Substitutions in a minibinder against a Rhodospirillaceae glycosyltransferase

The target was a glycosyltransferase from a Rhodospirillaceae bacterium.

Target sequence: MNLTQHLVIFAKAPRLGTVKSRLAADVGEVEAVRIYRQLAEQTIRPLSRDARWQTYLALTPDKDALDGFGWSSPKLARLPQGRGDLGDRLGRIHHDLAPGPVIFIGTDLPDINNERVARAFKALGNYDAVIGPAGDGGYWLIGFKRRPRILDVFNNIRWSSSHTMKDTIRNIEAKIHQPRIKLLEQLNDIDDIASYQKAQNKRLRK

Starting minibinder: MEEVYKEFSKFIHELHDKGLLTINMAPLWSHFVDKFRKYKKEGEEEKQKKLSKQFFKDLKELIEKDNQ

In silico complex, binder last:
């Protein structure tokens, strides 16, 4: 494929008081930041080293992206997420990227790996969009072929709800007649001590 | 050398505030920030100066491409 494959990872800067409040309630603020940083690094590092795509780390708040707070890697480019809700932030980056397919992911999913991302990019050779469903009605991955055009599909989505994926699919269907959407394997986020313990136990298995 | 970094930070924030900081610039300024911090931590003042000069040269070339 001649066009650049764009992988955009959405993250918060790992600071005290800015990461998952539910997890912090379980384990305290210092340990919650440590866990978040560990999970984010496990996602970012191997993906950013993969030459098959250009990796961007979209950080919030903007100041931390601009000041270079957080992870670094030779092939990692930091972006400010900007203002607005997640739809505004996703939409802006989606529109402004150079030509080529895009994949968006988060950082709190221990089962994301290079091969899952590679399969998602491969699917975009034949599909208009690709979605990795999360167990909560959202998604851990969303991607677009971005040909023949860039679709404005992130408006009017009920974010952080069980309707997130459904609303997004509805928007795609409104923009493309009979869109080809590939659904990937469902993965689950880590957002509390129980899900963290489950994910760590899974890692110990062969 | 603190003054140089403060000036770069001010410049990047100003571009962002004005909507002029593009995604195409992100690898360039990300590389600059990472290397500048490394050289500052290591006390490598001459490398900091060379890095700064190269950053502005590369940024100028990128901006000129986007205009034409």
């Amino acid at each position: 494929m001649n066009l650049t494959q764009h992988l955009v990872i959405f993250a918060k800067a790992p600071r005290l008081g800015t990461v998952k409040s539910r997890l912090a309630a379980d384990v305290g603020e210092v340990e919650a930041v440590r866990i978040y940083r560990q999970l984010a690094e496990q996602t970012i590092r191997p993906l950013s080293r993969d030459a098959r795509w250009q990796t961007y780390l979209a950080l919030t708040p903007d100041k931390d992206a601009l000041d270079g707070f957080g992870w670094s890697s030779p092939k990692l480019a930091r972006l400010p997420q900007g203002r607005g809700d997640l739809g505004d932030r996703l939409g802006r980056i989606h529109h402004d990227l150079a030509p080529g397919p895009v994949i968006f992911i988060g950082t709190d999913l221990p089962d994301i790996n290079n091969e899952r991302v590679a399969r998602a990019f491969k699917a975009l050779g034949n599909y208009d969009a690709v979605i990795g469903p999360a167990g909560d009605g959202g998604y851990w991955l969303i991607g677009f072929k971005r040909r023949p055009r860039i679709l404005d599909v992130f408006n009017n989505i009920r974010w952080s709800s069980s309707h997130t994926m459904k609303d997004t699919i509805r928007n795609i269907e409104a923009k493309i007649h009979q869109p080809r959407i590939k659904l990937l394997e469902q993965l689950n986020d880590i957002d509390d001590i129980a899900s963290y313990q489950k994910a760590q136990n899974k890692r110990l298995r062969k | 050398m603190e003054e140089v970094y403060k000036e770069f930070s001010k410049f990047i924030h100003e571009l962002h505030d004005k909507g002029l900081l593009t995604i195409n610039m992100a690898p360039l300024w990300s590389h600059f920030v990472d290397k500048f911090r490394k050289y500052k931590k290591e006390g490598e003042e001459e490398k900091q100066k060379k890095l700064s000069k190269q950053f502005f040269k590369d940024l100028k070339e990128l901006i000129e491409k986007d205009n034409q």

All structures were predicted, and every effect came from comparing computed interfaces rather than from measurement.

1. S9A/D34G replaced two polar binder residues: S9 had hydrogen-bonded to target D67, while D34 had lain against target S72 and formed a salt bridge with target R78. The predicted consequence was weaker binding, so the starting design remained the running best. The mutant could not be placed reliably. Lost polar contacts, or a glycine loosening helix 2, may have been responsible.

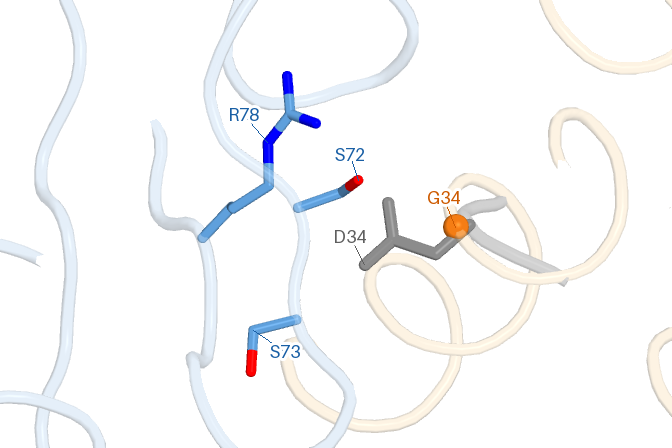
D34G beside target S72, S73 and R78, with the old side chain in gray, the new in orange and target residues in blue. These views use one predicted model apiece and draw its polar contacts as dashes; the description keeps to bonds found in a majority of the models.

2. In E14K/H16N/V33Q/R37K, the old E14 had made no consistent contact, while H16 had hydrogen-bonded to target D62 and touched target L66 and P80. V33 had grazed target L66, D67 and G68, and R37 had bonded to the backbone of the latter two. Predicted affinity improved greatly, and all four substitutions were carried forward. N16 kept the same partners, and Q33 added hydrogen bonds to the target's R78 and L66 backbone. K14 stayed clear, K37 only brushed the target, and binder L21 gained contact with target P80. Glutamine's amide plausibly suited these polar groups better than valine did, though no substitution was tested alone.

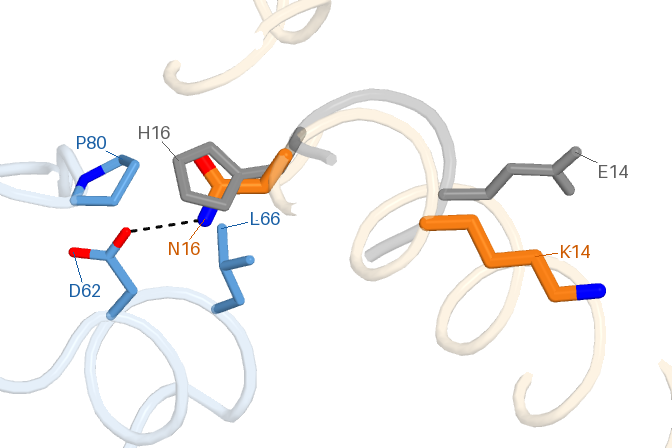
H16N and E14K, with target D62, L66 and P80.

3. D17E/L21M/S30P/D34E altered D17, which had no regular partner, L21, which rested on target P80, and S30 and D34, which held target R78 by hydrogen bonds and a salt bridge respectively. The binder's modelled grip loosened sharply, and the mutant was dropped. No dependable pose emerged. Proline probably distorted helix 2 and could not replace serine's hydroxyl, but the other substitutions may have contributed.

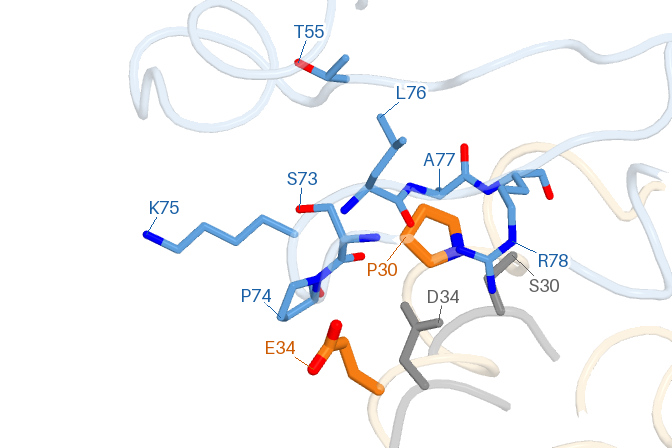
S30P and D34E laid onto the earlier pose, near target T55 and S73 through R78.

4. S30W changed only the serine that sat against target R78 and bonded to its backbone. Compared with the running best, predicted binding was far worse, and serine stayed. The mutant's placement was uncertain, but a bulky indole probably could not fit where the helix ran so close to the target strand.

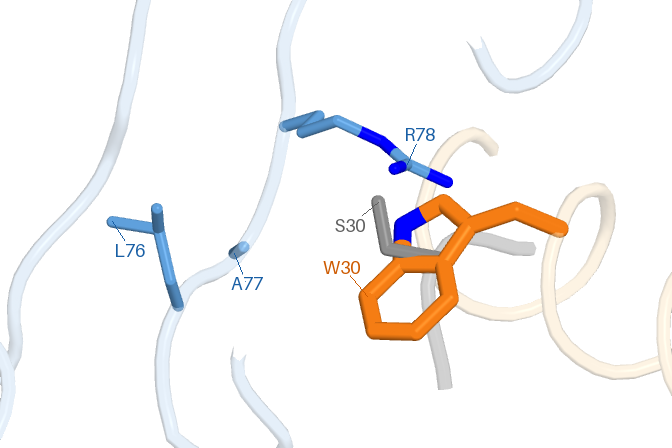
S30W with target L76, A77 and R78.

5. L21I/S30T made conservative exchanges at the binder's contacts with target P80 and R78. The change hurt predicted binding badly and was not kept. I21 still touched P80. T30 met target A77 and still bonded to the R78 backbone, but it no longer packed against R78 or bonded to it through its own backbone. Even an extra methyl group may have crowded this spot, although an effect of L21I could not be excluded.

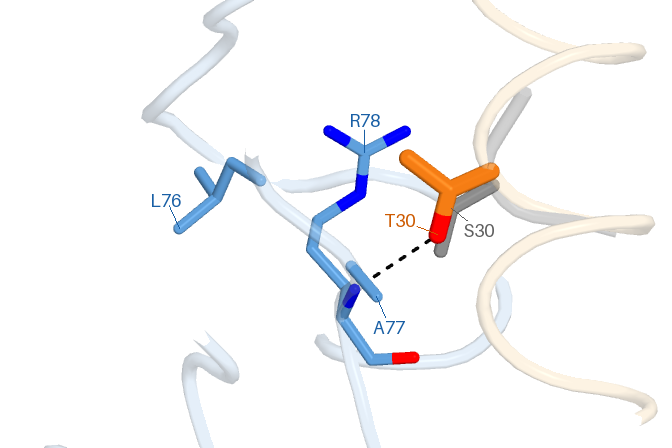
S30T with target L76, A77 and R78.

6. D34E lengthened the binder's salt-bridge partner for target R78 by one carbon. The computed consequence was much weaker binding, so aspartate was retained. E34 kept the bridge and touched target S72, but binder N16 and L21 both lost target P80, and the backbone of binder S30 lost its bond to R78. Accommodating the longer side chain apparently shifted the binder enough to disturb distant contacts.

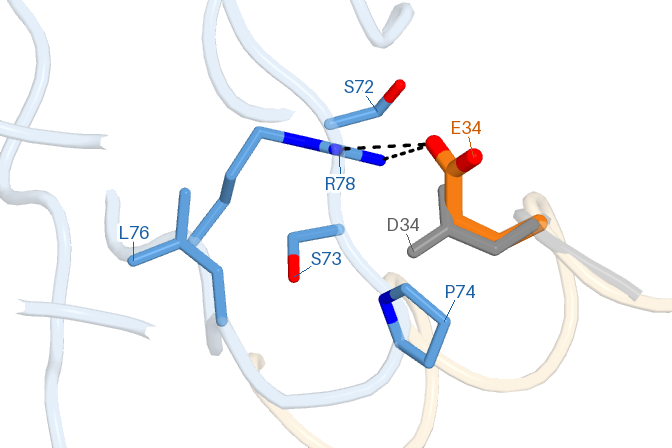
D34E among target S72, S73, P74, L76 and R78.

7. I12R/D17Q/L21V/Q33R replaced the unengaged D17, the hydrophobic contacts of I12 and L21 with target L66 and P80, and the glutamine linking target L66 and R78. Predicted affinity fell steeply, and the running best stood. Without a trustworthy pose, the new contacts were unknown. Arginine seemed a poor match both for a leucine surface and for a site beside the target's positive R78.

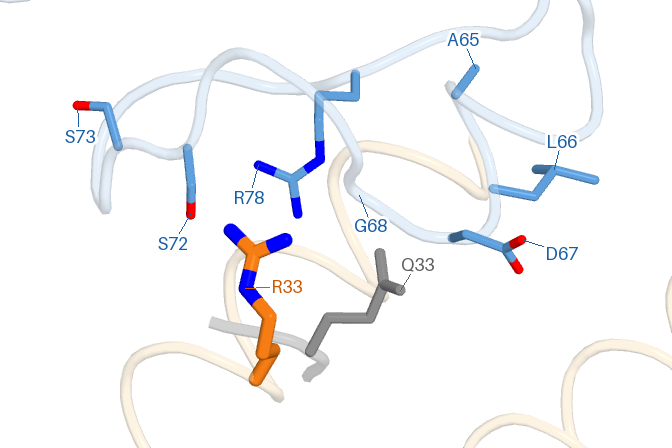
Q33R laid onto the earlier pose, near target A65 through G68, S72, S73 and R78.

8. I12V/D17E/L21I/I23V changed the free D17 and three hydrophobic binder residues: I12 on target L66, L21 on target P80, and I23 among target L79, I93, D96 and L97. The predicted grip became much looser, and nothing was carried forward. The complex had no well-defined arrangement. Shortening or reshaping three nonpolar side chains together may have left these surfaces poorly covered.

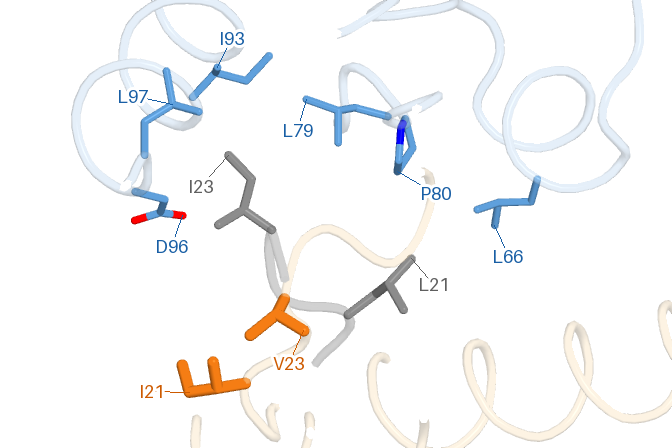
I23V and L21I laid onto the earlier pose, with target L66, L79, P80, I93, D96 and L97.

9. F56R replaced a phenylalanine in the binder's third helix that had no lasting contact with the target. Set against the running best, the mutant was predicted to bind better and took its place. R56 made no lasting contact either, so its contacts did not explain the gain.

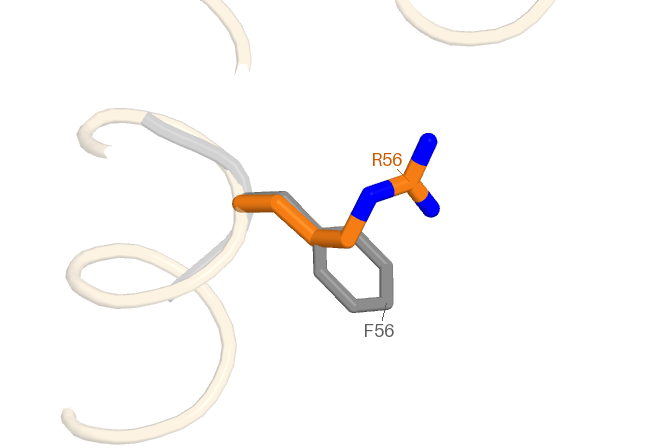
F56R, with no target residue near enough to draw.

10. I12V/D34F trimmed the isoleucine on target L66 and put an aromatic ring in place of the aspartate paired with target R78. The change did great harm to predicted binding and was discarded. The binder adopted a different pose, with V12 against target D96 and F34 against target S72, S73 and P74. Losing the salt bridge may have freed it to reorient, though neither substitution was isolated.

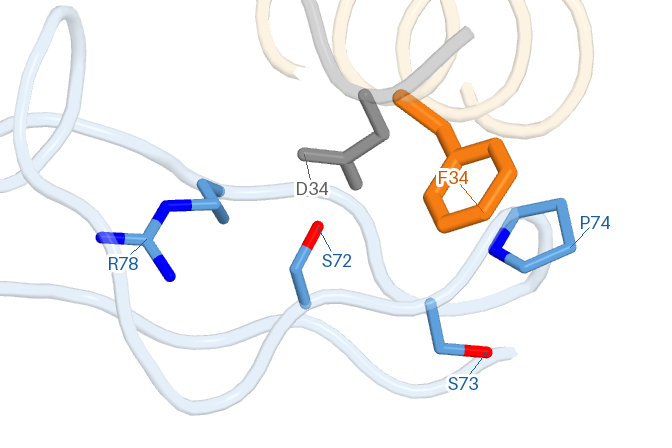
D34F with target S72, S73, P74 and R78.

11. K37A removed a lysine that, in the running best, hydrogen-bonded to the backbone of target D67. The expected consequence was far poorer binding, so lysine stayed. A37 had no regular partner. Binder S9 and I23 gained contacts with target D67 and I93, but binder N16 lost its bond to target D62, and binder L21 and P27 lost target P80 and L79. A long, positive side chain near acidic D67 may have helped seat the whole interface.

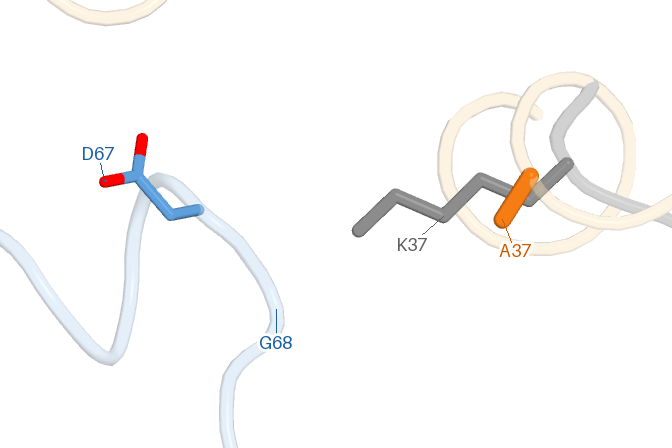
K37A with target D67 and G68.

12. I12M/D17Y/A26Q/Q33R replaced I12 on target L66, D17 at the fringe of target R83, A26 on target L79, and Q33, which bonded to target R78 and the backbone of target L66 and D67. Modelled affinity worsened greatly, and the mutant was set aside. It could not be positioned with confidence. Glutamine may have been too large at position 26, and arginine at 33 may have repelled R78.

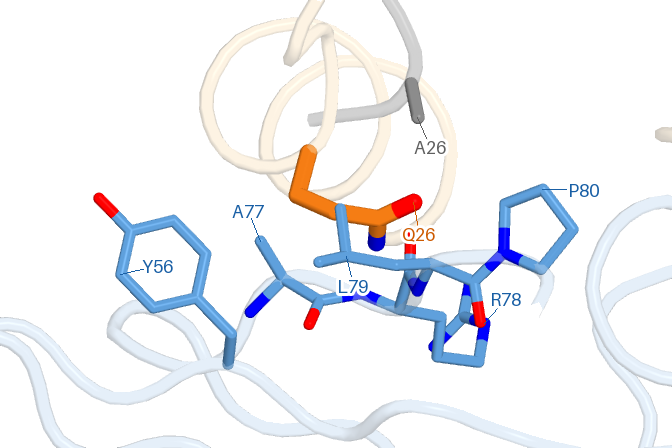
A26Q laid onto the earlier pose, near target Y56 and A77 through P80.

13. In H13E/L21V/A26T/P27A, the old H13 had touched target K63 and L66 and bonded to target D67, while L21, A26 and P27 had together covered target P80, L79 and A77. The computed grip slackened severely, leaving the running best unchanged. No reliable contacts could be read. Glutamate beside D67 was a plausible source of repulsion, but its share of the loss was unknown.

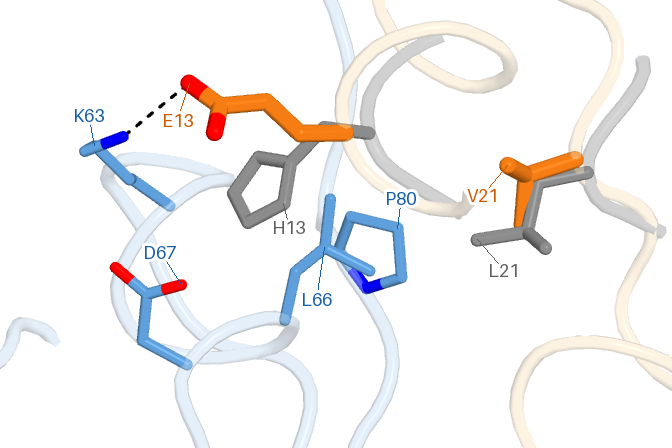
H13E and L21V with target K63, L66, D67 and P80.

14. N16D/H31F replaced the asparagine that bonded to target D62 and touched target L66 and P80, along with a histidine resting on target A77. Relative to the running best, predicted binding was much worse, and both were rejected. The pose was unresolved. Aspartate lacks asparagine's hydrogen-bond donor and probably repelled D62, although H31F may also have mattered.

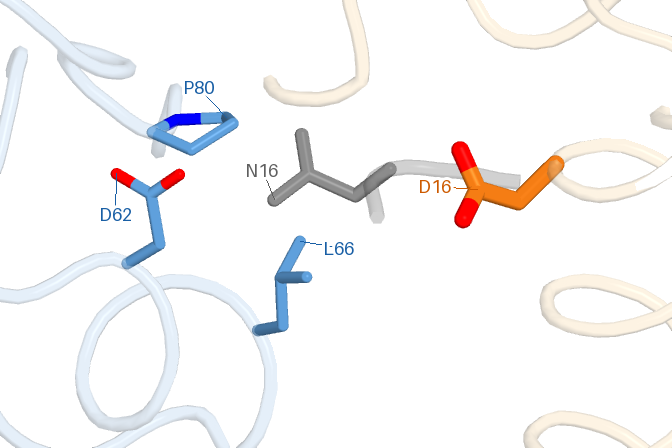
N16D laid onto the earlier pose, with target D62, L66 and P80.

15. A26I/H31F put larger, more hydrophobic residues where the binder met target L79 and A77. The change strongly hurt predicted binding and was abandoned. No credible pose was found. Crowding against the target strand was one possible reason, with either substitution a candidate.

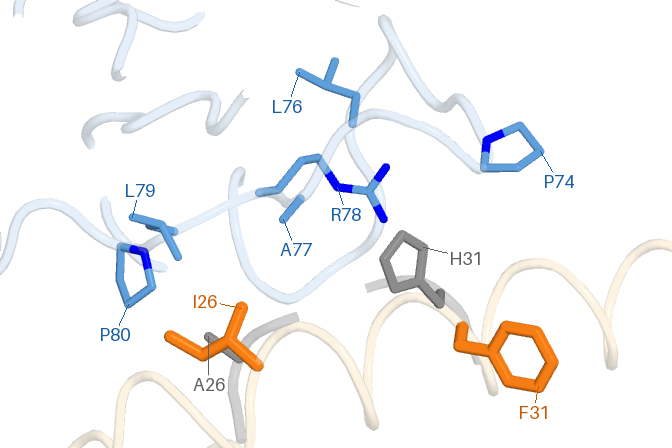
A26I and H31F with target P74 and L76 through P80.

16. F8L/P27T replaced a helix 1 phenylalanine with no persistent target contact and a helix 2 proline lying on target A77 and L79. Predicted binding improved as a result, and both substitutions were kept. L8 stayed off the interface, T27 touched only A77, and binder A26 lost L79. However, binder I23 gained packing against target Y56 and I93, and its backbone bonded to target D96. Removing proline may have let the start of helix 2 settle more closely, though an indirect effect of F8L was also possible.

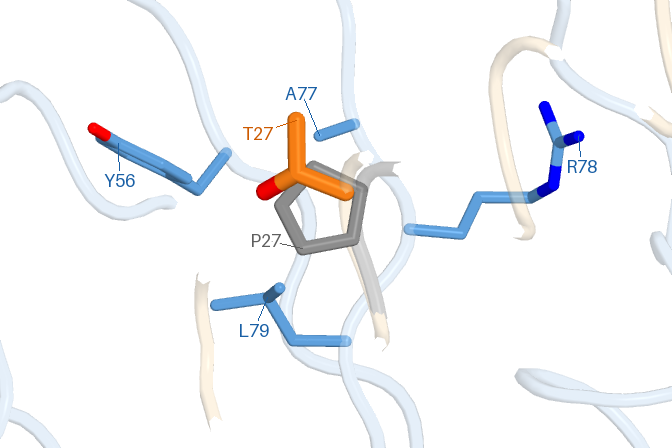
P27T with target Y56, A77, R78 and L79.

The best design overall carried F8L/E14K/H16N/P27T/V33Q/R37K/F56R. It was predicted to bind far better than the start, with a confidently modelled interface.

Final sequence: MEEVYKELSKFIHKLNDKGLLTINMATLWSHFQDKFKKYKKEGEEEKQKKLSKQFRKDLKELIEKDNQ

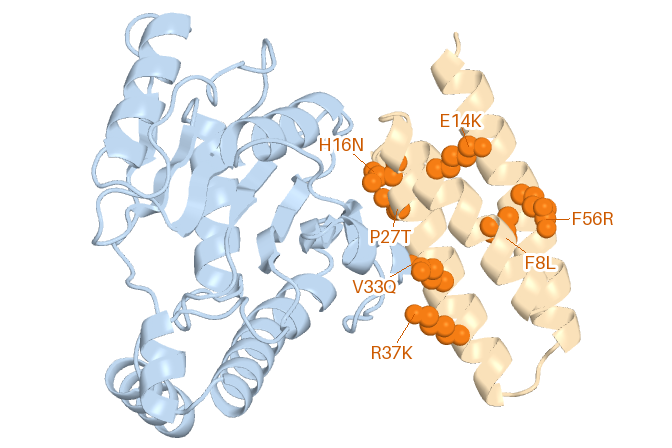
The final complex, with the target in pale blue, the binder in pale orange and side chains that differ from the start as orange spheres.

The predictions favored a closely fitted polar group around target R78: a small serine at binder position 30, aspartate at 34 for the salt bridge, and a neutral glutamine at 33 reaching the backbone of target L66. Hydrophobic support came from binder I12 and W29 on target L66, L21 on target P80, and I23 among target Y56, L79, I93 and L97. Hydrogen-bond donors at binder H13 and N16 suited the target's acidic D67 and D62, and T27 lay on target A77. Lysine was preferred to alanine at binder position 37, and arginine to phenylalanine at 56, although neither was a steady contact in the final complex.

The predictions most clearly disfavored tryptophan at 30, glutamate at 34 and alanine at 37, each tested alone. Combined substitutions gave weaker grounds to avoid acids at 13 and 16, proline or threonine at 30, arginine at 33, extra bulk at 26, phenylalanine at 31, and reshaping of I12, L21 or I23. Around target R78, matching the charge was not enough, because side-chain length also had to fit.